# Substitutions in a nanobody against a YrhB domain-containing protein

The target is a YrhB domain-containing protein from Alphaproteobacteria.

Target sequence: MLTQDDAVALAKQHVFRLDPDFVVYAEPIVSGDFGWVFGYESNEFLRTENSGDMLAGNAPLLVERQTGAIHTLGTASPVEFYVENYLRTGDPHSSDCD

Starting nanobody, numbered sequentially along the chain: QVQLVESGGGLVRPGGSLRLSCAASGSISGIFFFGWYRQAPGKQRELVARIFIGGSTNYADSVKGRFTISRDNAKNAVYLQMNSLKPEDTAVYYCNALNYDYGMAVYWGQGTQVTVSS

Structure prediction before any mutation:
Amino acid sequence: MLTQDDAVALAKQHVFRLDPDFVVYAEPIVSGDFGWVFGYESNEFLRTENSGDMLAGNAPLLVERQTGAIHTLGTASPVEFYVENYLRTGDPHSSDCD
Amino acid sequence: QVQLVESGGGLVRPGGSLRLSCAASGSISGIFFFGWYRQAPGKQRELVARIFIGGSTNYADSVKGRFTISRDNAKNAVYLQMNSLKPEDTAVYYCNALNYDYGMAVYWGQGTQVTVSS
């Protein structure tokens, strides 16, 4: 079982591979028995405060509590939609209806 | 699309207090944090305070112990209580918010002037 600090560290490693300037907000957007959802942003944006959507289209990351596996969510729906799909099917992007 | 409207700026003497307000409207169900930033003439904009959805807060070192950020979920508003004001606190203060639904997006208010002068 991972701690929140473990999950943040894994998310940081994940976004660093995307771009060394990316940083993760340690505060989760949502959390639960499944794990955590984190947002991330460029360090440049955090420092410069440029207006508008700096990392347009960046989707939050779901980190599993049990395994540390990371799922990139989507941008077409609210975060809760992707989390519900994950809880139901193991895949945040499932189109399977219940 | 979040709309942010600041109020409460003004002229105050050193040692005085002001309370800034930021009212949020629009698609506000997915707000991850609110923040207050400030920009003095000739300087870069800097973070003053931030409050996250879970209630945790961050403050710039220069304002710790003097400023307090808070939010009222019923009114969809965020506040910055500024005490023991100093001339170096003079700046335009901006409210911002980060929304996490439909992709991460940051929204800014128009700003409100705070002037600390004798």
């Amino acid at each position: 079982m991972l701690t929140q600090d473990d999950a943040v560290a894994l998310a940081k490693q994940h976004v660093f591979r995307l771009d060394p300037d990316f940083v993760v907000y340690a505060e989760p957007i949502v959390s639960g028995d499944f794990g955590w959802v984190f947002g991330y942003e460029s360090n440049e944006f955090l420092r410069t405060e440029n207006s508008g959507d700096m990392l347009a289209g960046n989707a939050p990351l779901l980190v599993e509590r049990q395994t540390g596996a990371i799922h990139t969510l989507g941008t077409a729906s609210p975060v809760e939609f992707y989390v519900e799909n994950y809880l139901r099917t193991g895949d945040p992007h499932s189109s399977d209806c219940d | 699309q979040v709309q942010l409207v600041e109020s409460g700026g003004g002229l105050v003497r050193p040692g005085g207090s002001l309370r800034l307000s930021c009212a949020a409207s629009g698609s506000i169900s997915g707000i991850f944090f609110f923040g207050w930033y400030r920009q003095a003439p000739g300087k870069q904009r800097e973070l003053v305070a931030r409050i996250f959805i879970g209630g945790s807060t961050n403050y710039a070192d220069s304002v710790k112990g003097r400023f307090t950020i808070s939010r009222d979920n019923a009114k969809n508003a965020v506040y910055l209580q500024m005490n023991s004001l100093k001339p170096e606190d003079t700046a335009v203060y901006y409210c911002n918010a980060l929304n996490y639904d439909y992709g991460m997006a940051v929204y800014w208010g128009q700003g409100t002037q705070v002037t600390v002068s004798s």

All structures and binding effects described here are computed, and none is measured.

## The binder's CDR3 and CDR1 loops

Round 1: what does G103H + V106G do in the nanobody's CDR3?

Prediction: the pair is disfavored by the calculation. It puts a ring where glycine allowed a flexible backbone and removes a small hydrophobic side chain nearby. Neither the variant nor the starting design can be placed reliably on the target, so contacts cannot explain the result. The starting design remains the incumbent, the best design so far.

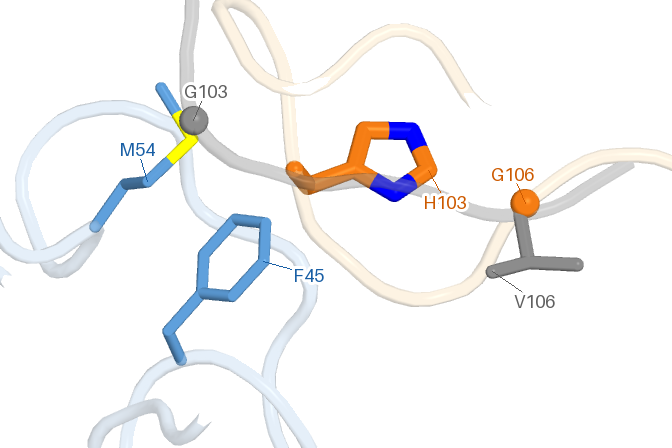
G103H + V106G near target Phe45 and Met54, with the old binder laid onto the new pose, old side chains in gray, new ones in orange and target residues in blue. Dashes in these pictures mark polar contacts in a single prediction; the text counts only contacts that most of the models share.

Round 2: how does F32W fare in CDR1?

Prediction: it is inferior by the score. Tryptophan keeps the position aromatic while adding bulk and a hydrogen-bond donor. The binding geometry stays uncertain, and Phe32 is retained.

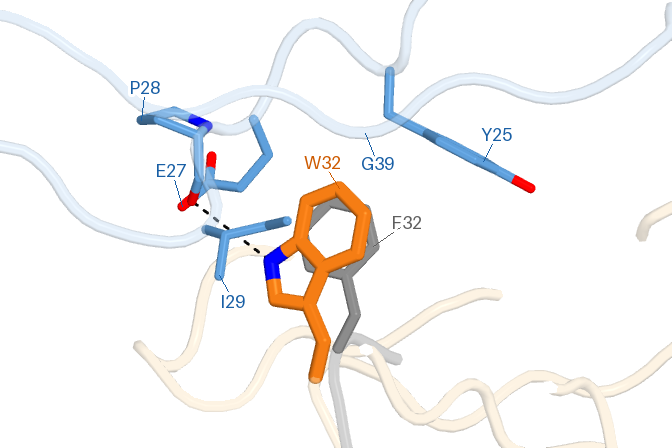
F32W beside target Tyr25, Glu27, Pro28, Ile29 and Gly39.

Round 3: what about F32K at the same position?

Prediction: the calculation disfavors lysine. A flexible, positively charged chain replaces the hydrophobic ring, again without producing a trustworthy model of the complex. The incumbent stands.

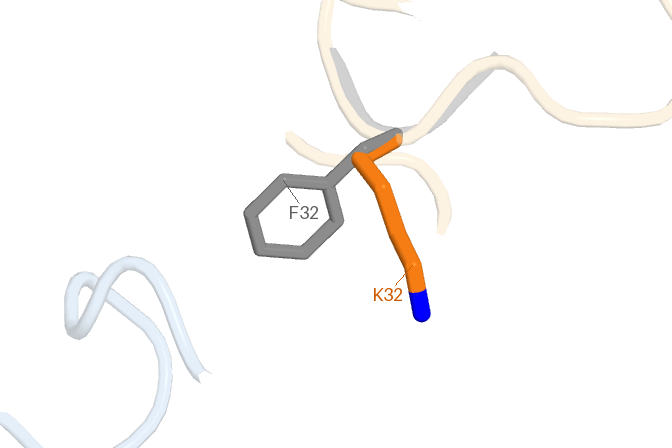
F32K with the old binder laid onto the new pose and no target residue close enough to draw.

Round 4: how does the smaller, neutral F32N compare?

Prediction: asparagine is also inferior by the score, and its placement is just as uncertain. Phe32 stays, having outranked a larger ring, a charge and a polar amide, for reasons these models do not reveal.

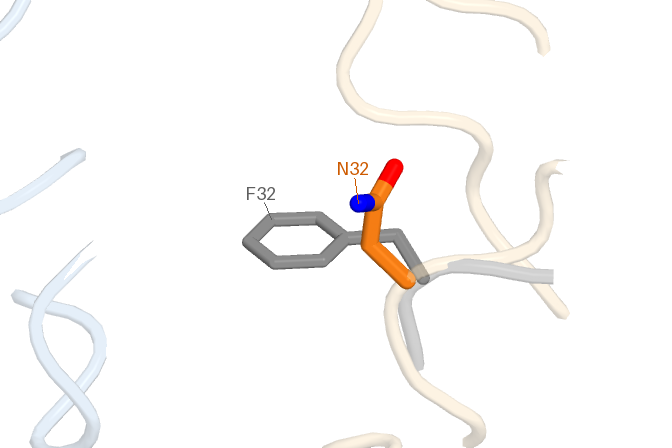
F32N with the old binder laid onto the new pose, where no target residue lies near enough to be shown.

## Positions across the three loops

Round 5: what follows from F52R + Y100K, in CDR2 and CDR3?

Prediction: expected binding is reduced, and the pair is dropped. Both substitutions exchange an aromatic ring for a positive charge. The target is rich in acidic residues, but the added charge yields no dependable binding geometry, and the two effects cannot be separated.

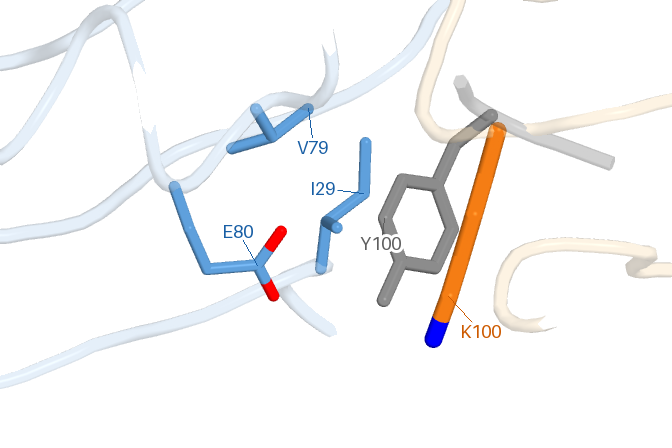
Y100K near target Ile29, Val79 and Glu80.

Round 6: how does F32W + V106I, spanning CDR1 and CDR3, perform?

Prediction: the combination is inferior by the score, leaving the incumbent in place. Both hydrophobic side chains grow, and the complex remains poorly defined. F32W already loses alone, so this says little about Ile106.

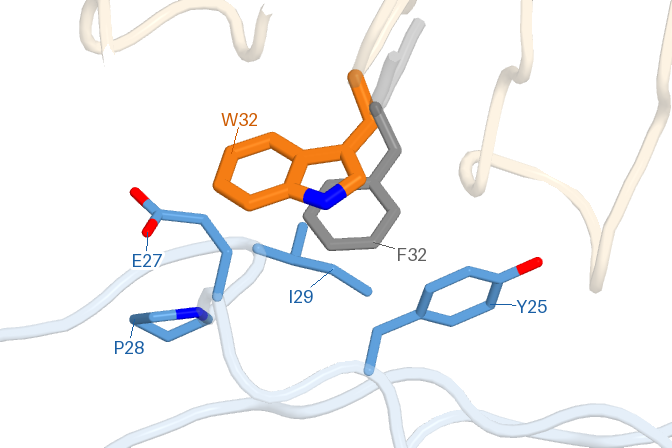
F32W next to target Tyr25, Glu27, Pro28 and Ile29.

Round 7: what is the effect of L98N + Y102H in CDR3?

Prediction: the calculation disfavors the pair, which is set aside. Leucine becomes an amide and tyrosine a smaller ring, reducing the loop's nonpolar surface. Without a reliable placement before or after, no particular contact can be blamed.

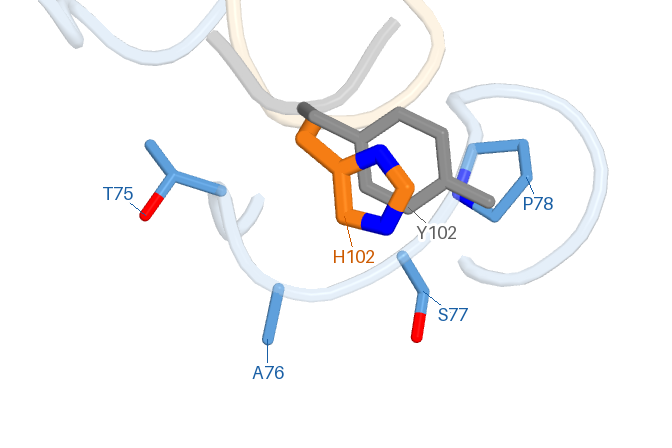
Y102H alongside target Thr75, Ala76, Ser77 and Pro78.

## CDR2 positions 54 and 56

Round 8: what happens with G54E in the binder's CDR2?

Prediction: modelled binding is reduced, so Gly54 stays. Glutamate adds negative charge and restricts the backbone. Either might matter, but the position of the nanobody on the target is still unresolved.

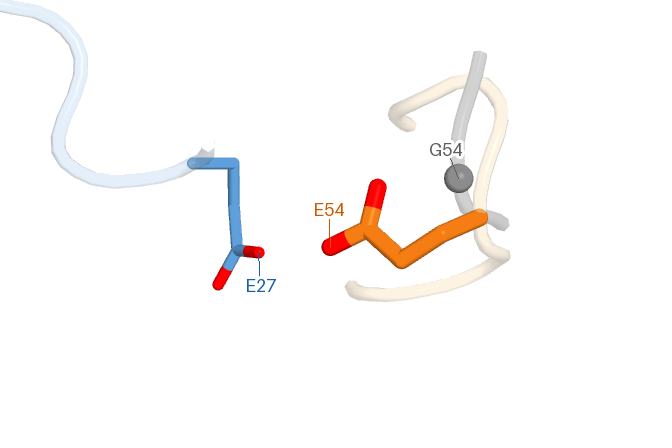
G54E near target Glu27.

Round 9: how does the nearby S56T fare?

Prediction: it is favored by the calculation and becomes the incumbent. The nanobody now takes up a credible position, with Thr56 hydrogen-bonding to target Glu27. A hydroxyl is a natural donor to a carboxylate, but serine has one too. Threonine's extra methyl may help orient it, although the uncertain starting complex prevents a direct comparison.

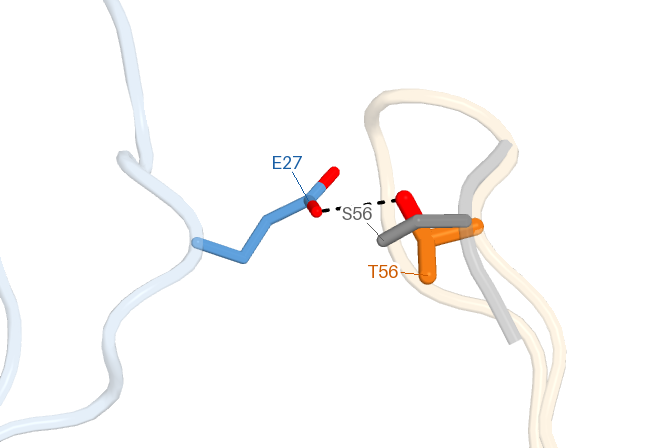
S56T beside target Glu27.

## CDR3 around target Met54 and Pro78

Round 10: what does A105S do to the design carrying Thr56?

Prediction: expected binding is sharply reduced. Binder Ala105 only grazes target Met54, yet with serine there the complex can no longer be modelled with confidence. A hydroxyl may be a poor neighbor for methionine or may disturb the loop, but so light a contact hardly explains the size of the drop. Alanine is kept.

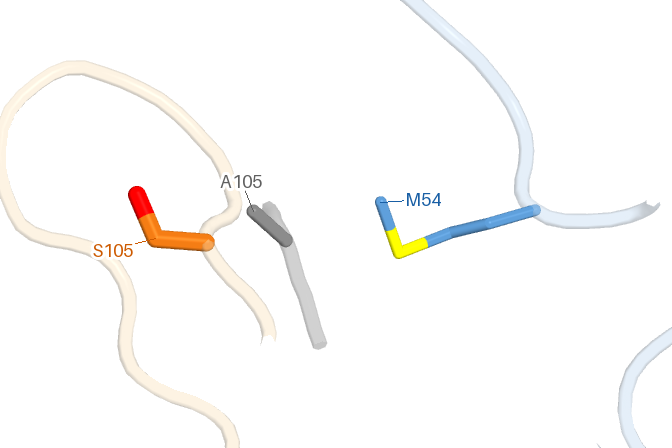
A105S next to target Met54.

Round 11: how does D101Y compare with the incumbent?

Prediction: it is far inferior by the score. Binder Asp101 rests against target Pro78 and hydrogen-bonds to the backbone of Val79, whereas the tyrosine variant has no reliable placement. A short carboxylate is well suited to accepting a bond from a backbone amide, and a bulky ring probably cannot reproduce that geometry. Asp101 remains.

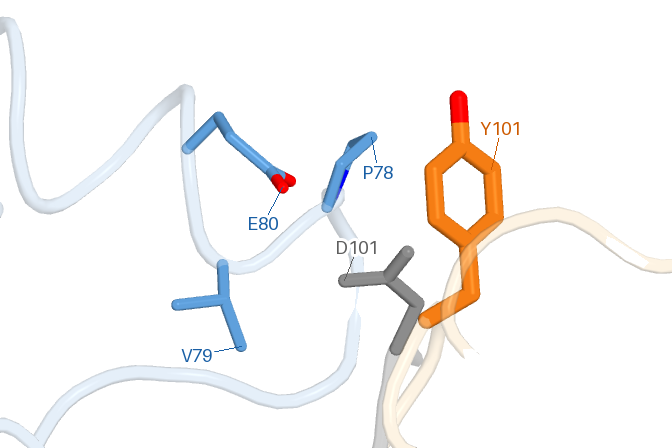
D101Y near target Pro78, Val79 and Glu80.

Round 12: what comes of M104P in the same loop?

Prediction: modelled binding is improved, and Pro104 joins Thr56 in the incumbent. Binder Met104 lies against target Ile29, Gly39 and Asn58 and shares a backbone hydrogen bond with Asn58. Proline gives these up and sits against target Met54.

The interface shifts elsewhere too. Binder Phe52 meets target Tyr25, binder Leu98 meets target Phe45, and binder Asn96 hydrogen-bonds to target Glu49. Binder Arg45 loses its bond to the Glu49 backbone, and binder Tyr100 leaves target Val79. Proline restricts the backbone, so it may favor a CDR3 shape that seats the surrounding residues better.

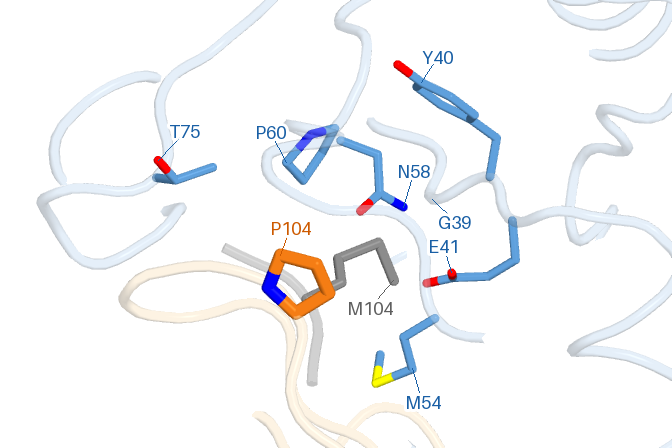
M104P among target Gly39, Tyr40, Glu41, Met54, Asn58, Pro60 and Thr75.

Round 13: what does A105S do with Pro104 beside it?

Prediction: it is disfavored by the calculation, though less severely than before. Serine brushes target Met54 just as alanine does, and binder Pro104 gains contact with target Asn58. However, binder Tyr100 loses a hydrogen bond to target Glu41, and binder Asp101 loses its hold on both Pro78 and the Val79 backbone. This suggests that position 105 acts through the arrangement of the loop, which could account for both serine results. Ala105 stays.

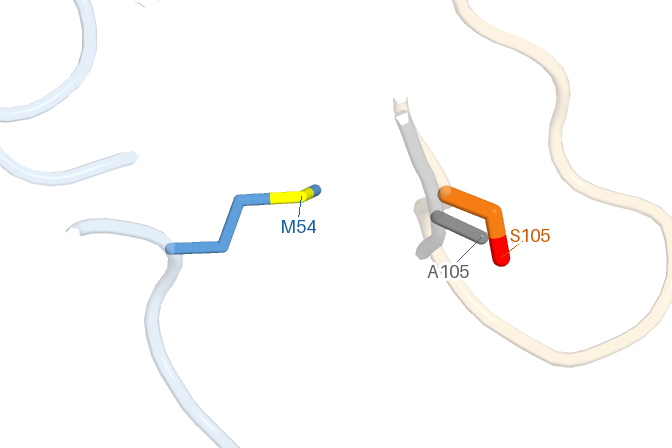
A105S near target Met54 in the Pro104 design.

## CDR2 and CDR1 around target Tyr25 and Glu27

Round 14: how does F52D fare in CDR2?

Prediction: the calculation strongly disfavors it. Binder Phe52 lies against target Tyr25 and Glu27, and the aspartate variant loses any well-defined placement. Removing the ring while bringing a negative charge toward Glu27 is a plausible cause. Arginine here also lost, as part of a pair, which is consistent with a preference for the ring. Phe52 is retained.

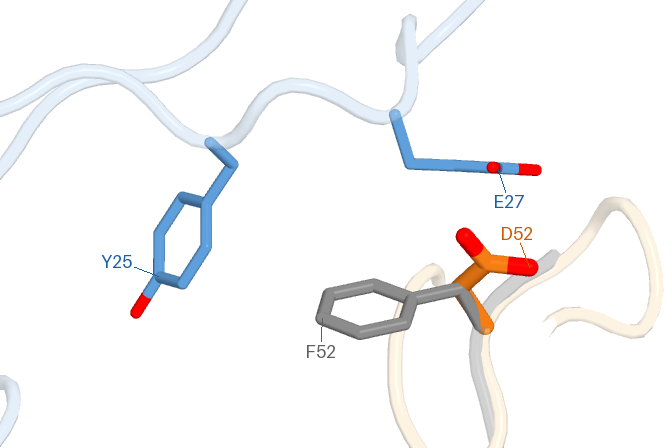
F52D near target Tyr25 and Glu27, with the variant laid onto the earlier design's pose.

Round 15: what is the effect of G54K?

Prediction: expected binding falls steeply, and the incumbent is unchanged. The backbone of binder Gly54 hydrogen-bonds to target Glu27. Lysine could in principle pair with that carboxylate, but the modelled complex becomes unreliable. Since glutamate also lost here, the loop probably depends on glycine's small size or backbone freedom more than on charge.

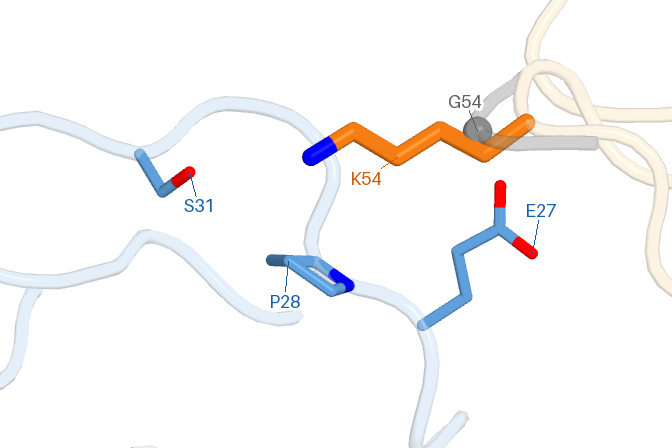
G54K beside target Glu27, Pro28 and Ser31.

Round 16: what does F32I + F33Y do in CDR1?

Prediction: the pair is far superior by the score and enters the incumbent. Binder Phe32 contacts target Tyr25, Glu27 and Ile29, while Ile32 keeps Tyr25 and Ile29. Binder Phe33 contacts Tyr25 and Glu49, while Tyr33 keeps just Tyr25.

Nearby, binder Ser29 now leans on target Glu80 and hydrogen-bonds to the backbone of Val79 and Glu80. Binder Gly54 and Asn96 lose their bonds to Glu27 and Glu49 respectively, and Leu98 leaves target Phe45. A compact hydrophobic residue at 32, unlike the large or polar replacements tried earlier, may let CDR1 settle toward Glu80. Neither substitution is tested alone, however, so the gain belongs to the pair.

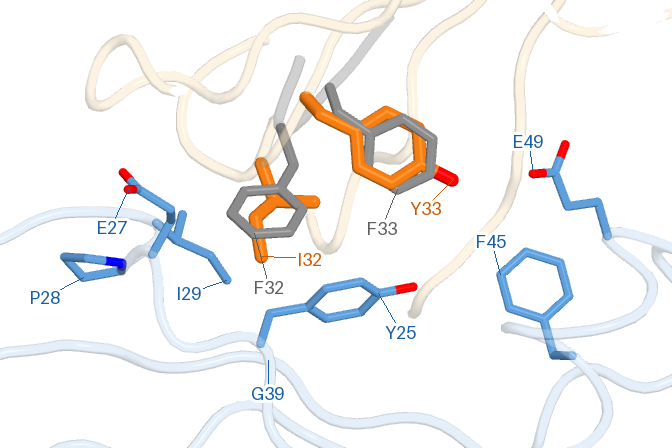
F32I + F33Y with target Tyr25, Glu27, Pro28, Ile29, Gly39, Phe45 and Glu49.

Round 17: what happens when T56S restores the original CDR2 residue?

Prediction: modelled binding is essentially unchanged, and the incumbent keeps Thr56. Both side chains touch target Glu27 and hydrogen-bond to it. The shared hydroxyl appears sufficient in this setting, so threonine's earlier advantage seems to depend on the rest of the design.

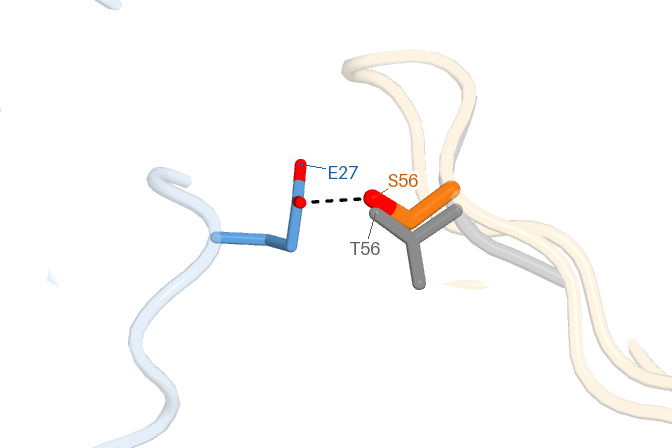
T56S next to target Glu27.

## What the target wants from a binder

The best design overall carries F32I + F33Y + S56T + M104P. It is far superior to the start by the score, and its interface is modelled with confidence.

Final sequence: QVQLVESGGGLVRPGGSLRLSCAASGSISGIIYFGWYRQAPGKQRELVARIFIGGTTNYADSVKGRFTISRDNAKNAVYLQMNSLKPEDTAVYYCNALNYDYGPAVYWGQGTQVTVSS

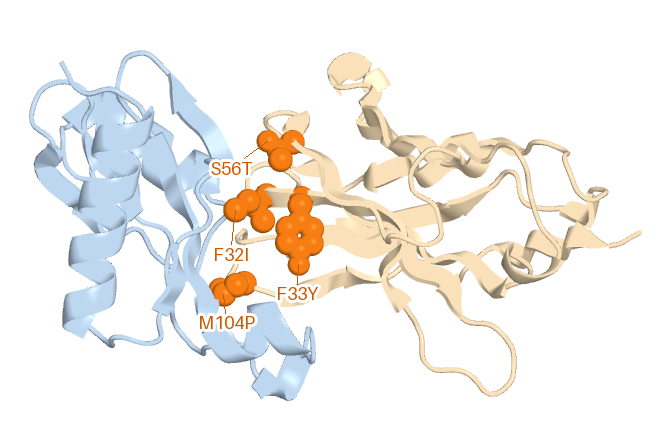
The whole final complex, with the target in pale blue, the binder in pale orange and side chains that differ from the start as orange spheres.

Around target Tyr25, the predictions favor hydrophobic and aromatic side chains, supplied by binder Ile32, Tyr33, Phe52 and Leu98. Ile32 also reaches target Ile29. The neighboring Glu27 is served by a small hydroxyl-bearing residue at binder position 56, with threonine and serine about equal in the finished design.

Along target residues 75 to 80, the models favor hydrogen bonds to the backbone. Binder Gly103 and Tyr102 pair through their own backbones with Thr75 and Ser77, and Tyr102 covers Ala76 through Pro78. Binder Asp101 bonds to Val79, and Ser29 to Val79 and Glu80, making short polar side chains the preferred partners at that end.

Binder Tyr100 lies across target Ile29, Gly39 and Pro60 and bonds to the Tyr40 backbone, while binder Val106 sits against target Phe45 and Met54. Target Glu49 takes a hydrogen bond from the binder's framework Tyr37 and a salt bridge from its Arg50. These roles come from the final model, as none of these binder residues is varied alone.

The predictions also favor binder Gly54, Pro104 and Ala105, probably for loop shape. They weigh against tryptophan, lysine or asparagine at 32, aspartate at 52, glutamate or lysine at 54, tyrosine at 101 and serine at 105. Although the target is acidic, every variant that adds lysine or arginine is disfavored, so the calculations point toward close hydrophobic fit and well-placed hydrogen bonds over extra positive charge.